How does a protein grip a helical surface where charged and greasy side chains sit side by side? The target, an EexN family lipoprotein from Providencia, poses this problem: covering its nonpolar groups is favorable, but taking water from nearby glutamates is costly unless they gain new partners.

Target sequence: MSKYFLLVNIIISVITTSGCNDKTSVEWYVNNHDDLVAKYTECLLTDSWHDIACKNVRSAKNHEANELDIQEGLKVAQQELFEIRESLLVSDLNTLSK

Starting nanobody: QVQLQESGGGLVQAGGSLRLSCKASGIILRIYNTTWYRQAPGKERELVALISRRGFIITVDSVKGRFTISRDNVQNTVYLEMNNLKPEDTAVYYCNAVNVKTKSNYWGQGTQVTVSS

Predicted starting complex, target first:
Amino acid sequence: MSKYFLLVNIIISVITTSGCNDKTSVEWYVNNHDDLVAKYTECLLTDSWHDIACKNVRSAKNHEANELDIQEGLKVAQQELFEIRESLLVSDLNTLSK
Amino acid sequence: QVQLQESGGGLVQAGGSLRLSCKASGIILRIYNTTWYRQAPGKERELVALISRRGFIITVDSVKGRFTISRDNVQNTVYLEMNNLKPEDTAVYYCNAVNVKTKSNYWGQGTQVTVSS
């Protein structure tokens, strides 16, 4: 009885805490700006706006848009996107010169 | 003196896994954007995954959730972990390293990946 109740409670706690450890909700991102900026940057670079986590982080970004740490993080994200696009162009040009 | 050496390709059954490695010499991959491309016979080369010098990652939709790019700065190596492989993943896989500021651009020789049904 007690051994199996402990195992069931451990399993249930692990399963139910998946929702408590869900670092993709709007509420999580609003309260965790480092995660917000990192996920928003990933979504921007991959153009994955159909994913629920990307929809949620966009909502959180819009809510937090006037915060200075968000503004700086988004500026860095746009610079990274530009650099990646340039990197892919360089790859194509030098392939032709091979 | 700059070399990118791909390894880890081979023949695998559908559903299987491979890990490709791109080991660099003569450059430090930490300051390069590193990209895996693939080219199947008769098709154009296509982007698979990119890891930027700052560590941002792009993975194309056709392999998202199955392929993972990573970098080990100590080993000066970029990896492509490929899981749940499908016959359409059959191609030569190429490692490419670019420094955007210098316009330096290096390619490996490619490694064959063949996925049988």

All structures and outcomes here are computed rather than measured, and may be mistaken. Numbering is sequential along each chain, without an antibody scheme.

In the starting model, our first lead, the binder's CDR2 loop meets target Thr41, Leu45 and the helix around Glu80 to Leu88. CDR1 reaches target Ser87, while CDR3 follows the helix from Glu83 to Asn94.

## Mutant 1

If N33S/F56D were built, would it bind better than the starting design?

Prediction: Probably not; it would fall short.

Binder Asn33 hydrogen-bonds to target Ser87, and binder Phe56 rests against target Thr41 and Leu45. The mutant cannot be placed reliably. Aspartate plausibly suits that largely nonpolar patch poorly, but shortening Asn33 may also matter.

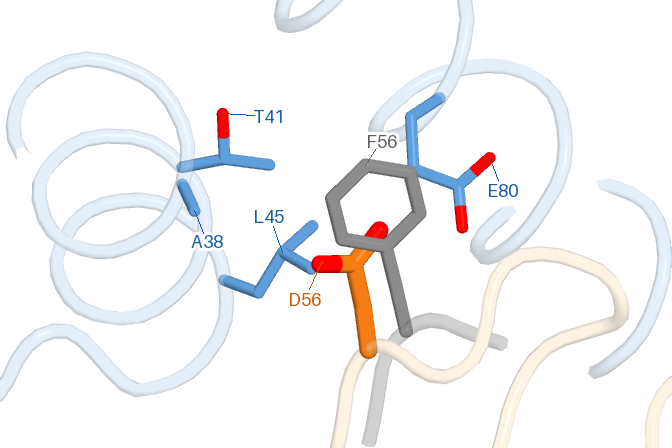
F56D near target Thr41, Leu45 and Glu80, with the old side chain gray, the new one orange and target residues blue. The close-ups each come from a single predicted structure, whose polar contacts are dashed; the description keeps to bonds found in a majority of the models.

## Mutant 2

Is it fair to say that R53Y/V98I/V100A outperforms the current lead?

Prediction: No; it should bind far less well.

In the lead, Arg53 forms a salt bridge with target Glu83, while CDR3's Val98 and Val100 cover the target helix from Glu83 to Val90. No dependable arrangement emerges for the mutant, and lost charge cannot be separated from altered packing.

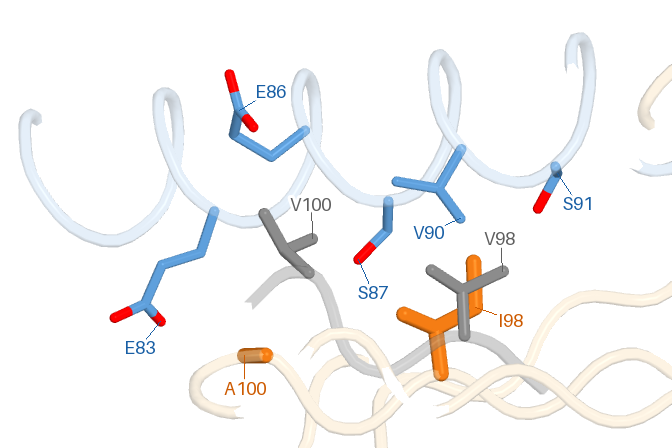
V98I/V100A beside target Glu83, Glu86, Ser87 and Val90.

## Mutant 3

Would you expect F56Y/I57T/I58P/V98L to help the binder engage?

Prediction: No, it should hinder engagement severely.

Binder Phe56, Ile58 and Val98 all supply nonpolar contact, with Ile58 lying against target Leu45 and Ile84; binder Ile57 has no lasting partner. Proline at 58 might distort the backbone, though the mutant's placement is too uncertain to tell.

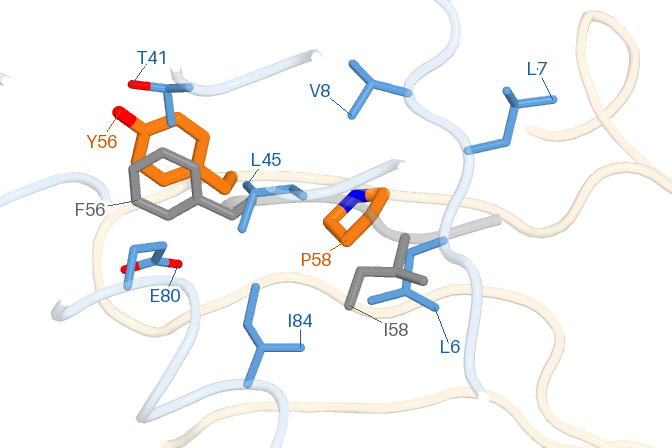
F56Y/I58P with target Thr41, Leu45, Glu80 and Ile84.

## Mutant 4

Is I58Y/V100Y a gain or a loss for binding, in your view?

Prediction: Seemingly neither; a wash.

Binder Tyr58 trades target Leu45 and Ile84 for Thr46. Binder Tyr100 keeps target Glu83 and Glu86 but exchanges Ser87 for Phe82. The rings appear to relocate contact without net benefit, and the lead stands.

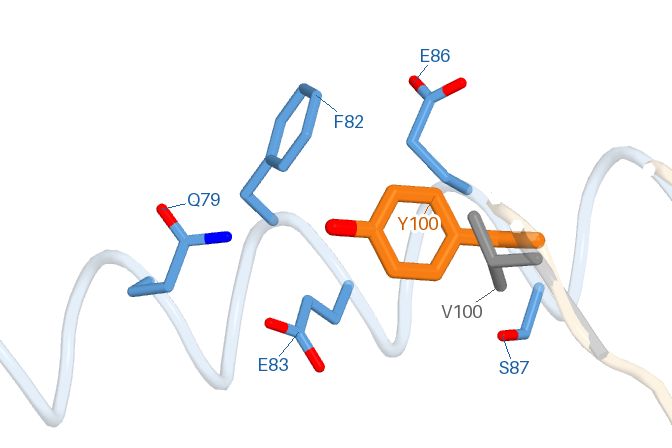
V100Y among target Phe82, Glu83, Glu86 and Ser87.

## Mutant 5

Does L50R/I58S/K103I compromise binding relative to the current lead?

Prediction: Yes, it likely does.

Binder Leu50 covers target Ile84 and Leu88, whereas arginine keeps only Ile84. Binder Ser58 leaves target Leu45 and Ile84 and just grazes Thr46. The nanobody shifts, and although its Ile103 settles against target Val90, the lost hydrophobic cover probably matters more.

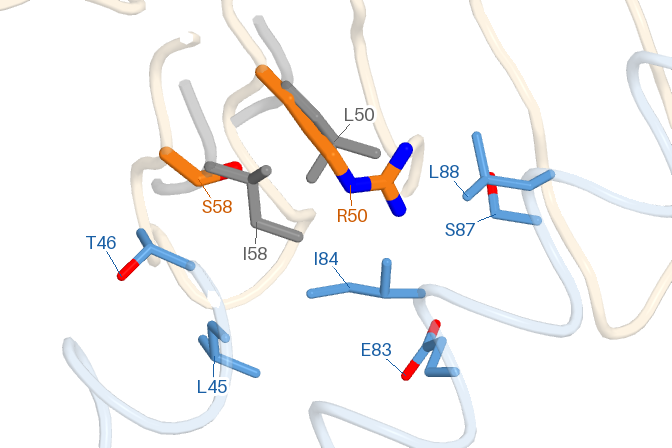
L50R/I58S near target Leu45, Thr46, Ile84 and Leu88.

## Mutant 6

Suppose we build F56L/I57P/I58L/K103R: would it beat the current lead?

Prediction: Probably not; they would be about even.

Binder Leu56 keeps target Leu45 but loses Thr41, and binder Leu58 preserves isoleucine's partners. The binder's Pro57 makes no steady contact, and its Arg103 stays peripheral. Similar chemistry seems tolerated, but nothing is carried forward.

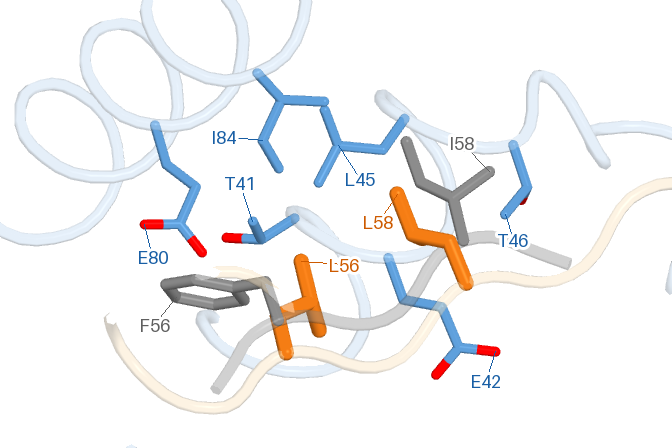
F56L/I58L beside target Thr41, Leu45 and Ile84.

## Mutant 7

Can we say that F56H/V100I outperforms the current lead?

Prediction: Yes; it is expected to bind better.

Binder His56 retains target Thr41 and Leu45 and adds a hydrogen bond to Glu80, plausibly suiting this border between nonpolar and acidic surface. Binder Ile100 meets the same residues as valine, with more bulk. Either may help, although binder Asn33 loses its hydrogen bond to target Ser87. Both mutations enter the lead.

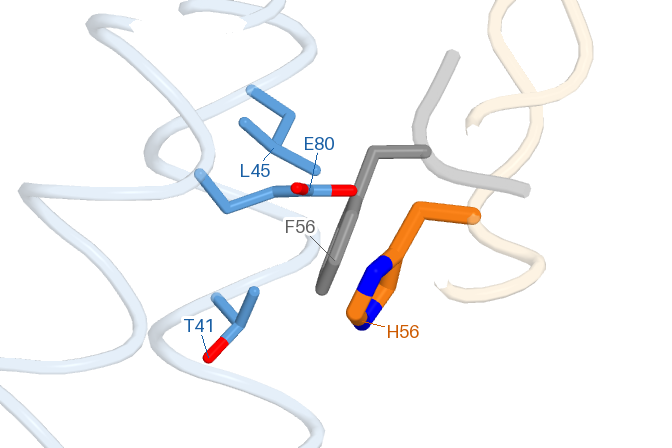
F56H with target Thr41, Leu45 and Glu80.

## Mutant 8

Should S52L/T59I/K103F/N105T help this binder engage the target?

Prediction: No, engagement should suffer greatly.

In the lead, Ser52 hydrogen-bonds to target Glu80, Lys103 now pairs with target Glu86, and Asn105 bonds to the backbone of target Val90; binder Thr59 has no regular partner. Disturbing these polar links together may explain the result, but the mutant yields no trustworthy complex.

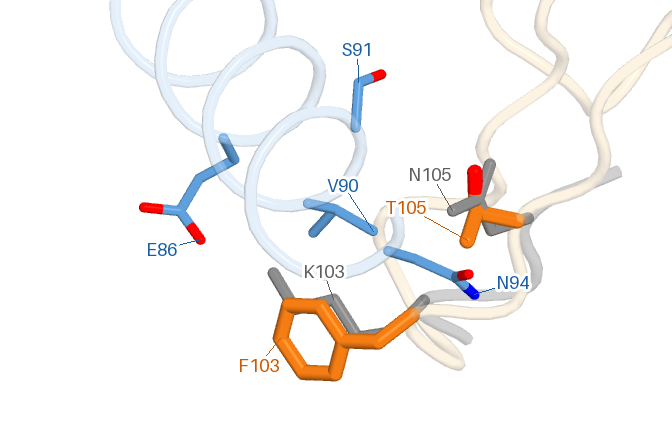
N105T/K103F near target Glu86, Val90 and Asn94.

## Mutant 9

Would you call H56F/I100T a gain or a loss?

Prediction: Seemingly a loss.

Restoring binder Phe56 removes the hydrogen bond to target Glu80 and the contact with Leu45. Binder Thr100 gains a hydrogen bond to target Glu83, but the nanobody moves and its Arg54 loses a salt bridge there. This fits a useful role for histidine without isolating it.

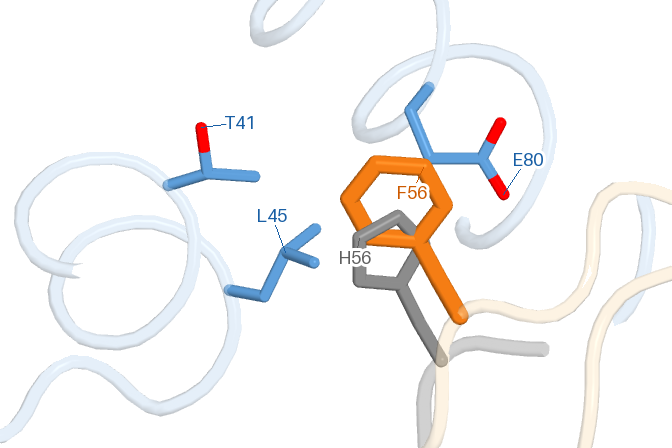
H56F beside target Thr41, Leu45 and Glu80.

## Mutant 10

Does R53H/H56Y/I58M/I100Y compromise binding?

Prediction: Yes, the expected loss is large.

Binder His53 offers target Glu83 a hydrogen bond instead of a salt bridge, and binder Tyr56 touches target Glu80 without bonding. The binder's Met58 trades target Ile84 for Leu45, and its Tyr100 keeps only target Glu83. The whole nanobody shifts, so the damage may be shared.

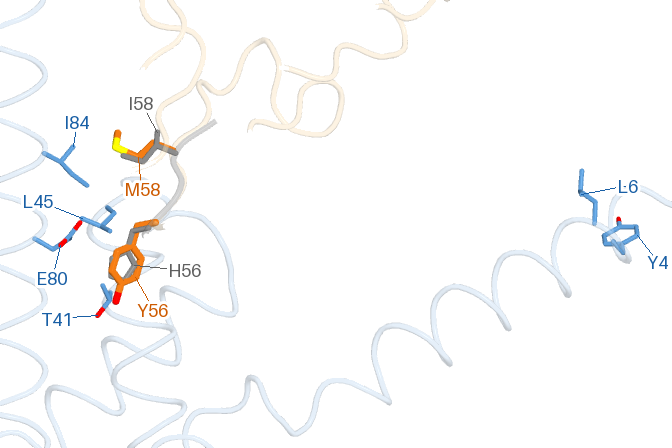
H56Y/I58M among target Thr41, Leu45, Glu80 and Ile84.

## Mutant 11

If H56L/I58V/K103G were made, would it beat the current lead?

Prediction: Probably not; it would fall far short.

The binder's Leu56 and Val58 both reach target Leu45, but the hydrogen bond from position 56 to target Glu80 disappears. So do the salt bridges from binder Lys103 to target Glu86 and binder Arg54 to target Glu83. Nonpolar contact apparently fails to compensate here.

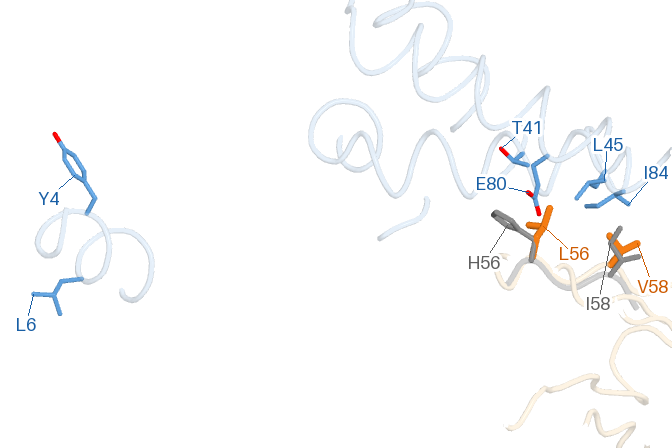
H56L/I58V with target Thr41, Leu45, Glu80 and Ile84.

## Mutant 12

Is it correct that I31T/I58L/N105L outperforms the current lead?

Prediction: Correct; it should bind better.

Binder Leu105 gives up a backbone hydrogen bond but stays against target Val90 and Asn94, where leucine may suit the valine. Binder Leu58 moves from target Ile84 to Leu45, while CDR1's Thr31 has no steady partner. The nanobody repositions, bringing its framework Tyr37 to target Asp92 and its Leu47 to target Leu88. All three mutations are kept, with no way to divide the credit.

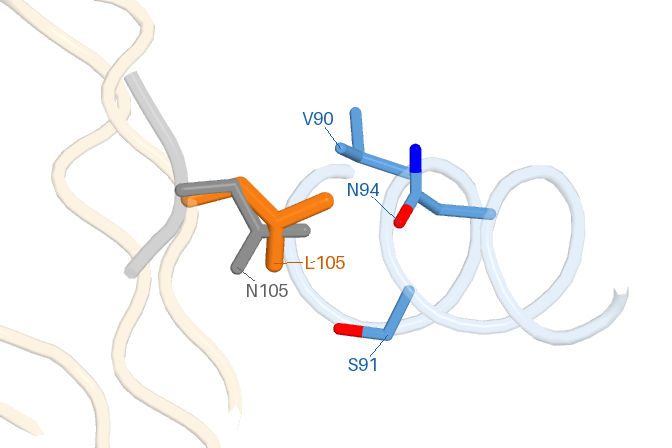
N105L beside target Val90, Ser91 and Asn94.

## Mutant 13

Do you expect N33H/I100S/L105D to aid engagement?

Prediction: No, it should be a major hindrance.

Binder His33 hydrogen-bonds to target Glu83 instead of Ser87, and binder Asp105 bonds to target Asn94. However, the small Ser100 loses target Glu86 and Ser87, and framework Tyr37 and Trp107 lose contacts. The new hydrogen bonds seem a poor exchange.

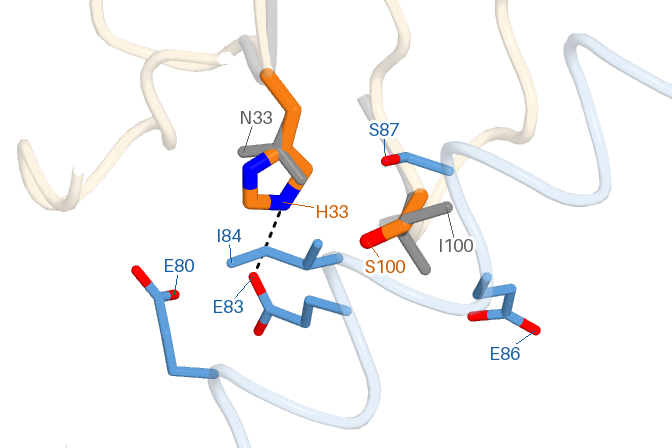
N33H/I100S near target Glu83, Glu86 and Ser87.

## Mutant 14

What is your view of I28S/R53Y: gain or loss?

Prediction: Apparently a loss.

Binder Tyr53 lies against target Glu83 and hydrogen-bonds to it, replacing a salt bridge. CDR1 position 28 has no stable contact before or after. Binder Tyr37 also loses its bond to target Asp92, and binder Ile100 leaves target Glu86, so charge may be only part of the explanation.

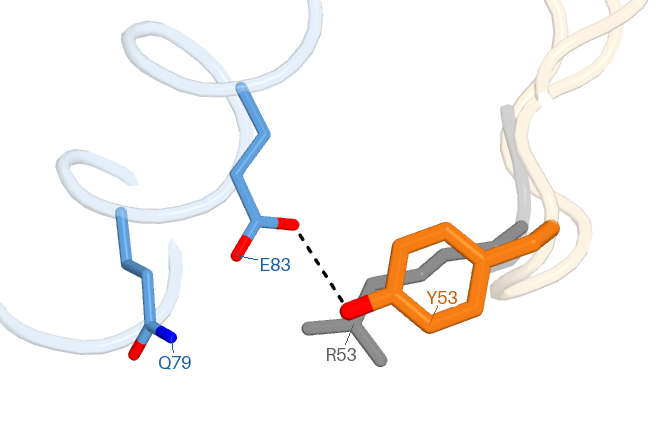
R53Y with target Gln79 and Glu83.

## Mutant 15

Does I28S/R53Y/I57P/T102I compromise binding relative to the current lead?

Prediction: No, it looks like an improvement.

Binder Tyr53 again forgoes the salt bridge, now resting on target Glu80 and Glu83, while binder Arg54 reaches target Val76. Only I57P/T102I separates this from the previous mutant, so that pair makes the difference, yet neither residue steadily touches the target. Their contacts cannot explain it; altered loop shape might. All four mutations join the lead.

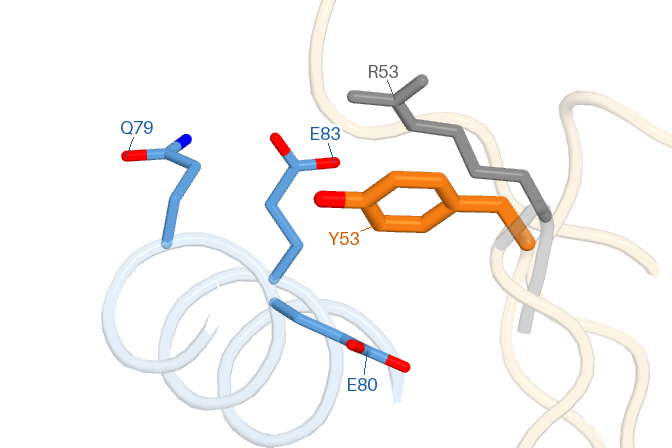
R53Y with target Gln79, Glu80 and Glu83.

## Mutant 16

Assuming L50V/Y53R/V98I were built, would it beat the current lead?

Prediction: Probably not; it would bind less well.

Binder Arg53 recovers its salt bridge to target Glu83 as binder Lys101 loses its own. Binder Ile98 keeps target Ser87 and Val90, but the shorter Val50 scarcely reaches target Ile84 and Leu88. As with L50R, reduced cover is a plausible cause, though never isolated.

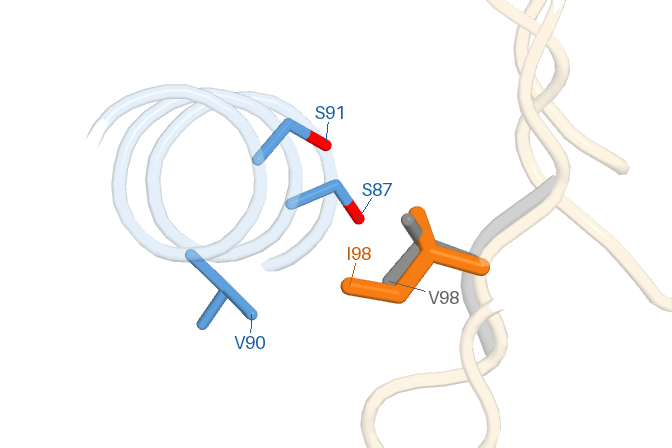
V98I beside target Ser87, Val90 and Ser91.

## What this target wants

The best design is mutant 15, predicted to bind far better than the start. It carries I28S/I31T/R53Y/F56H/I57P/I58L/V100I/T102I/N105L.

Final sequence: QVQLQESGGGLVQAGGSLRLSCKASGISLRTYNTTWYRQAPGKERELVALISYRGHPLTVDSVKGRFTISRDNVQNTVYLEMNNLKPEDTAVYYCNAVNIKIKSLYWGQGTQVTVSS

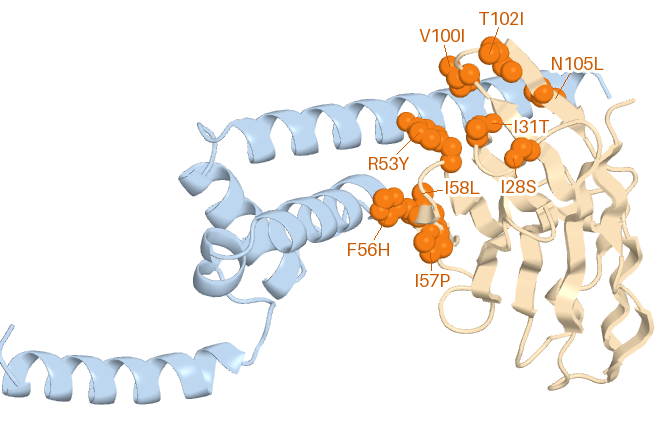
The final complex, with the target pale blue, the binder pale orange and side chains that differ from the start as orange spheres.

The predictions favor aliphatic side chains along the target's helices: binder Leu50 over target Ile84 and Leu88, Leu58 by target Leu45, Val98 and Leu105 around target Val90, and Ile100 across target Glu83, Glu86 and Ser87.

Beside these, they favor polar partners. Binder Ser52, Arg54 and His56 bond to target Glu80, and binder Lys101 pairs with target Glu83. Binder Asn33 and Asn96 hydrogen-bond to target Ser87 and Ser91 respectively, while framework residues, including Trp107, extend the interface to target Thr95. Tyrosine at binder position 53 features in an improvement only alongside I57P/T102I.

The predictions discourage shortening or charging binder Leu50, replacing His56, putting serine or proline at 58, and placing small residues at 100. Each of these changes comes with other mutations, so the warnings remain inferences.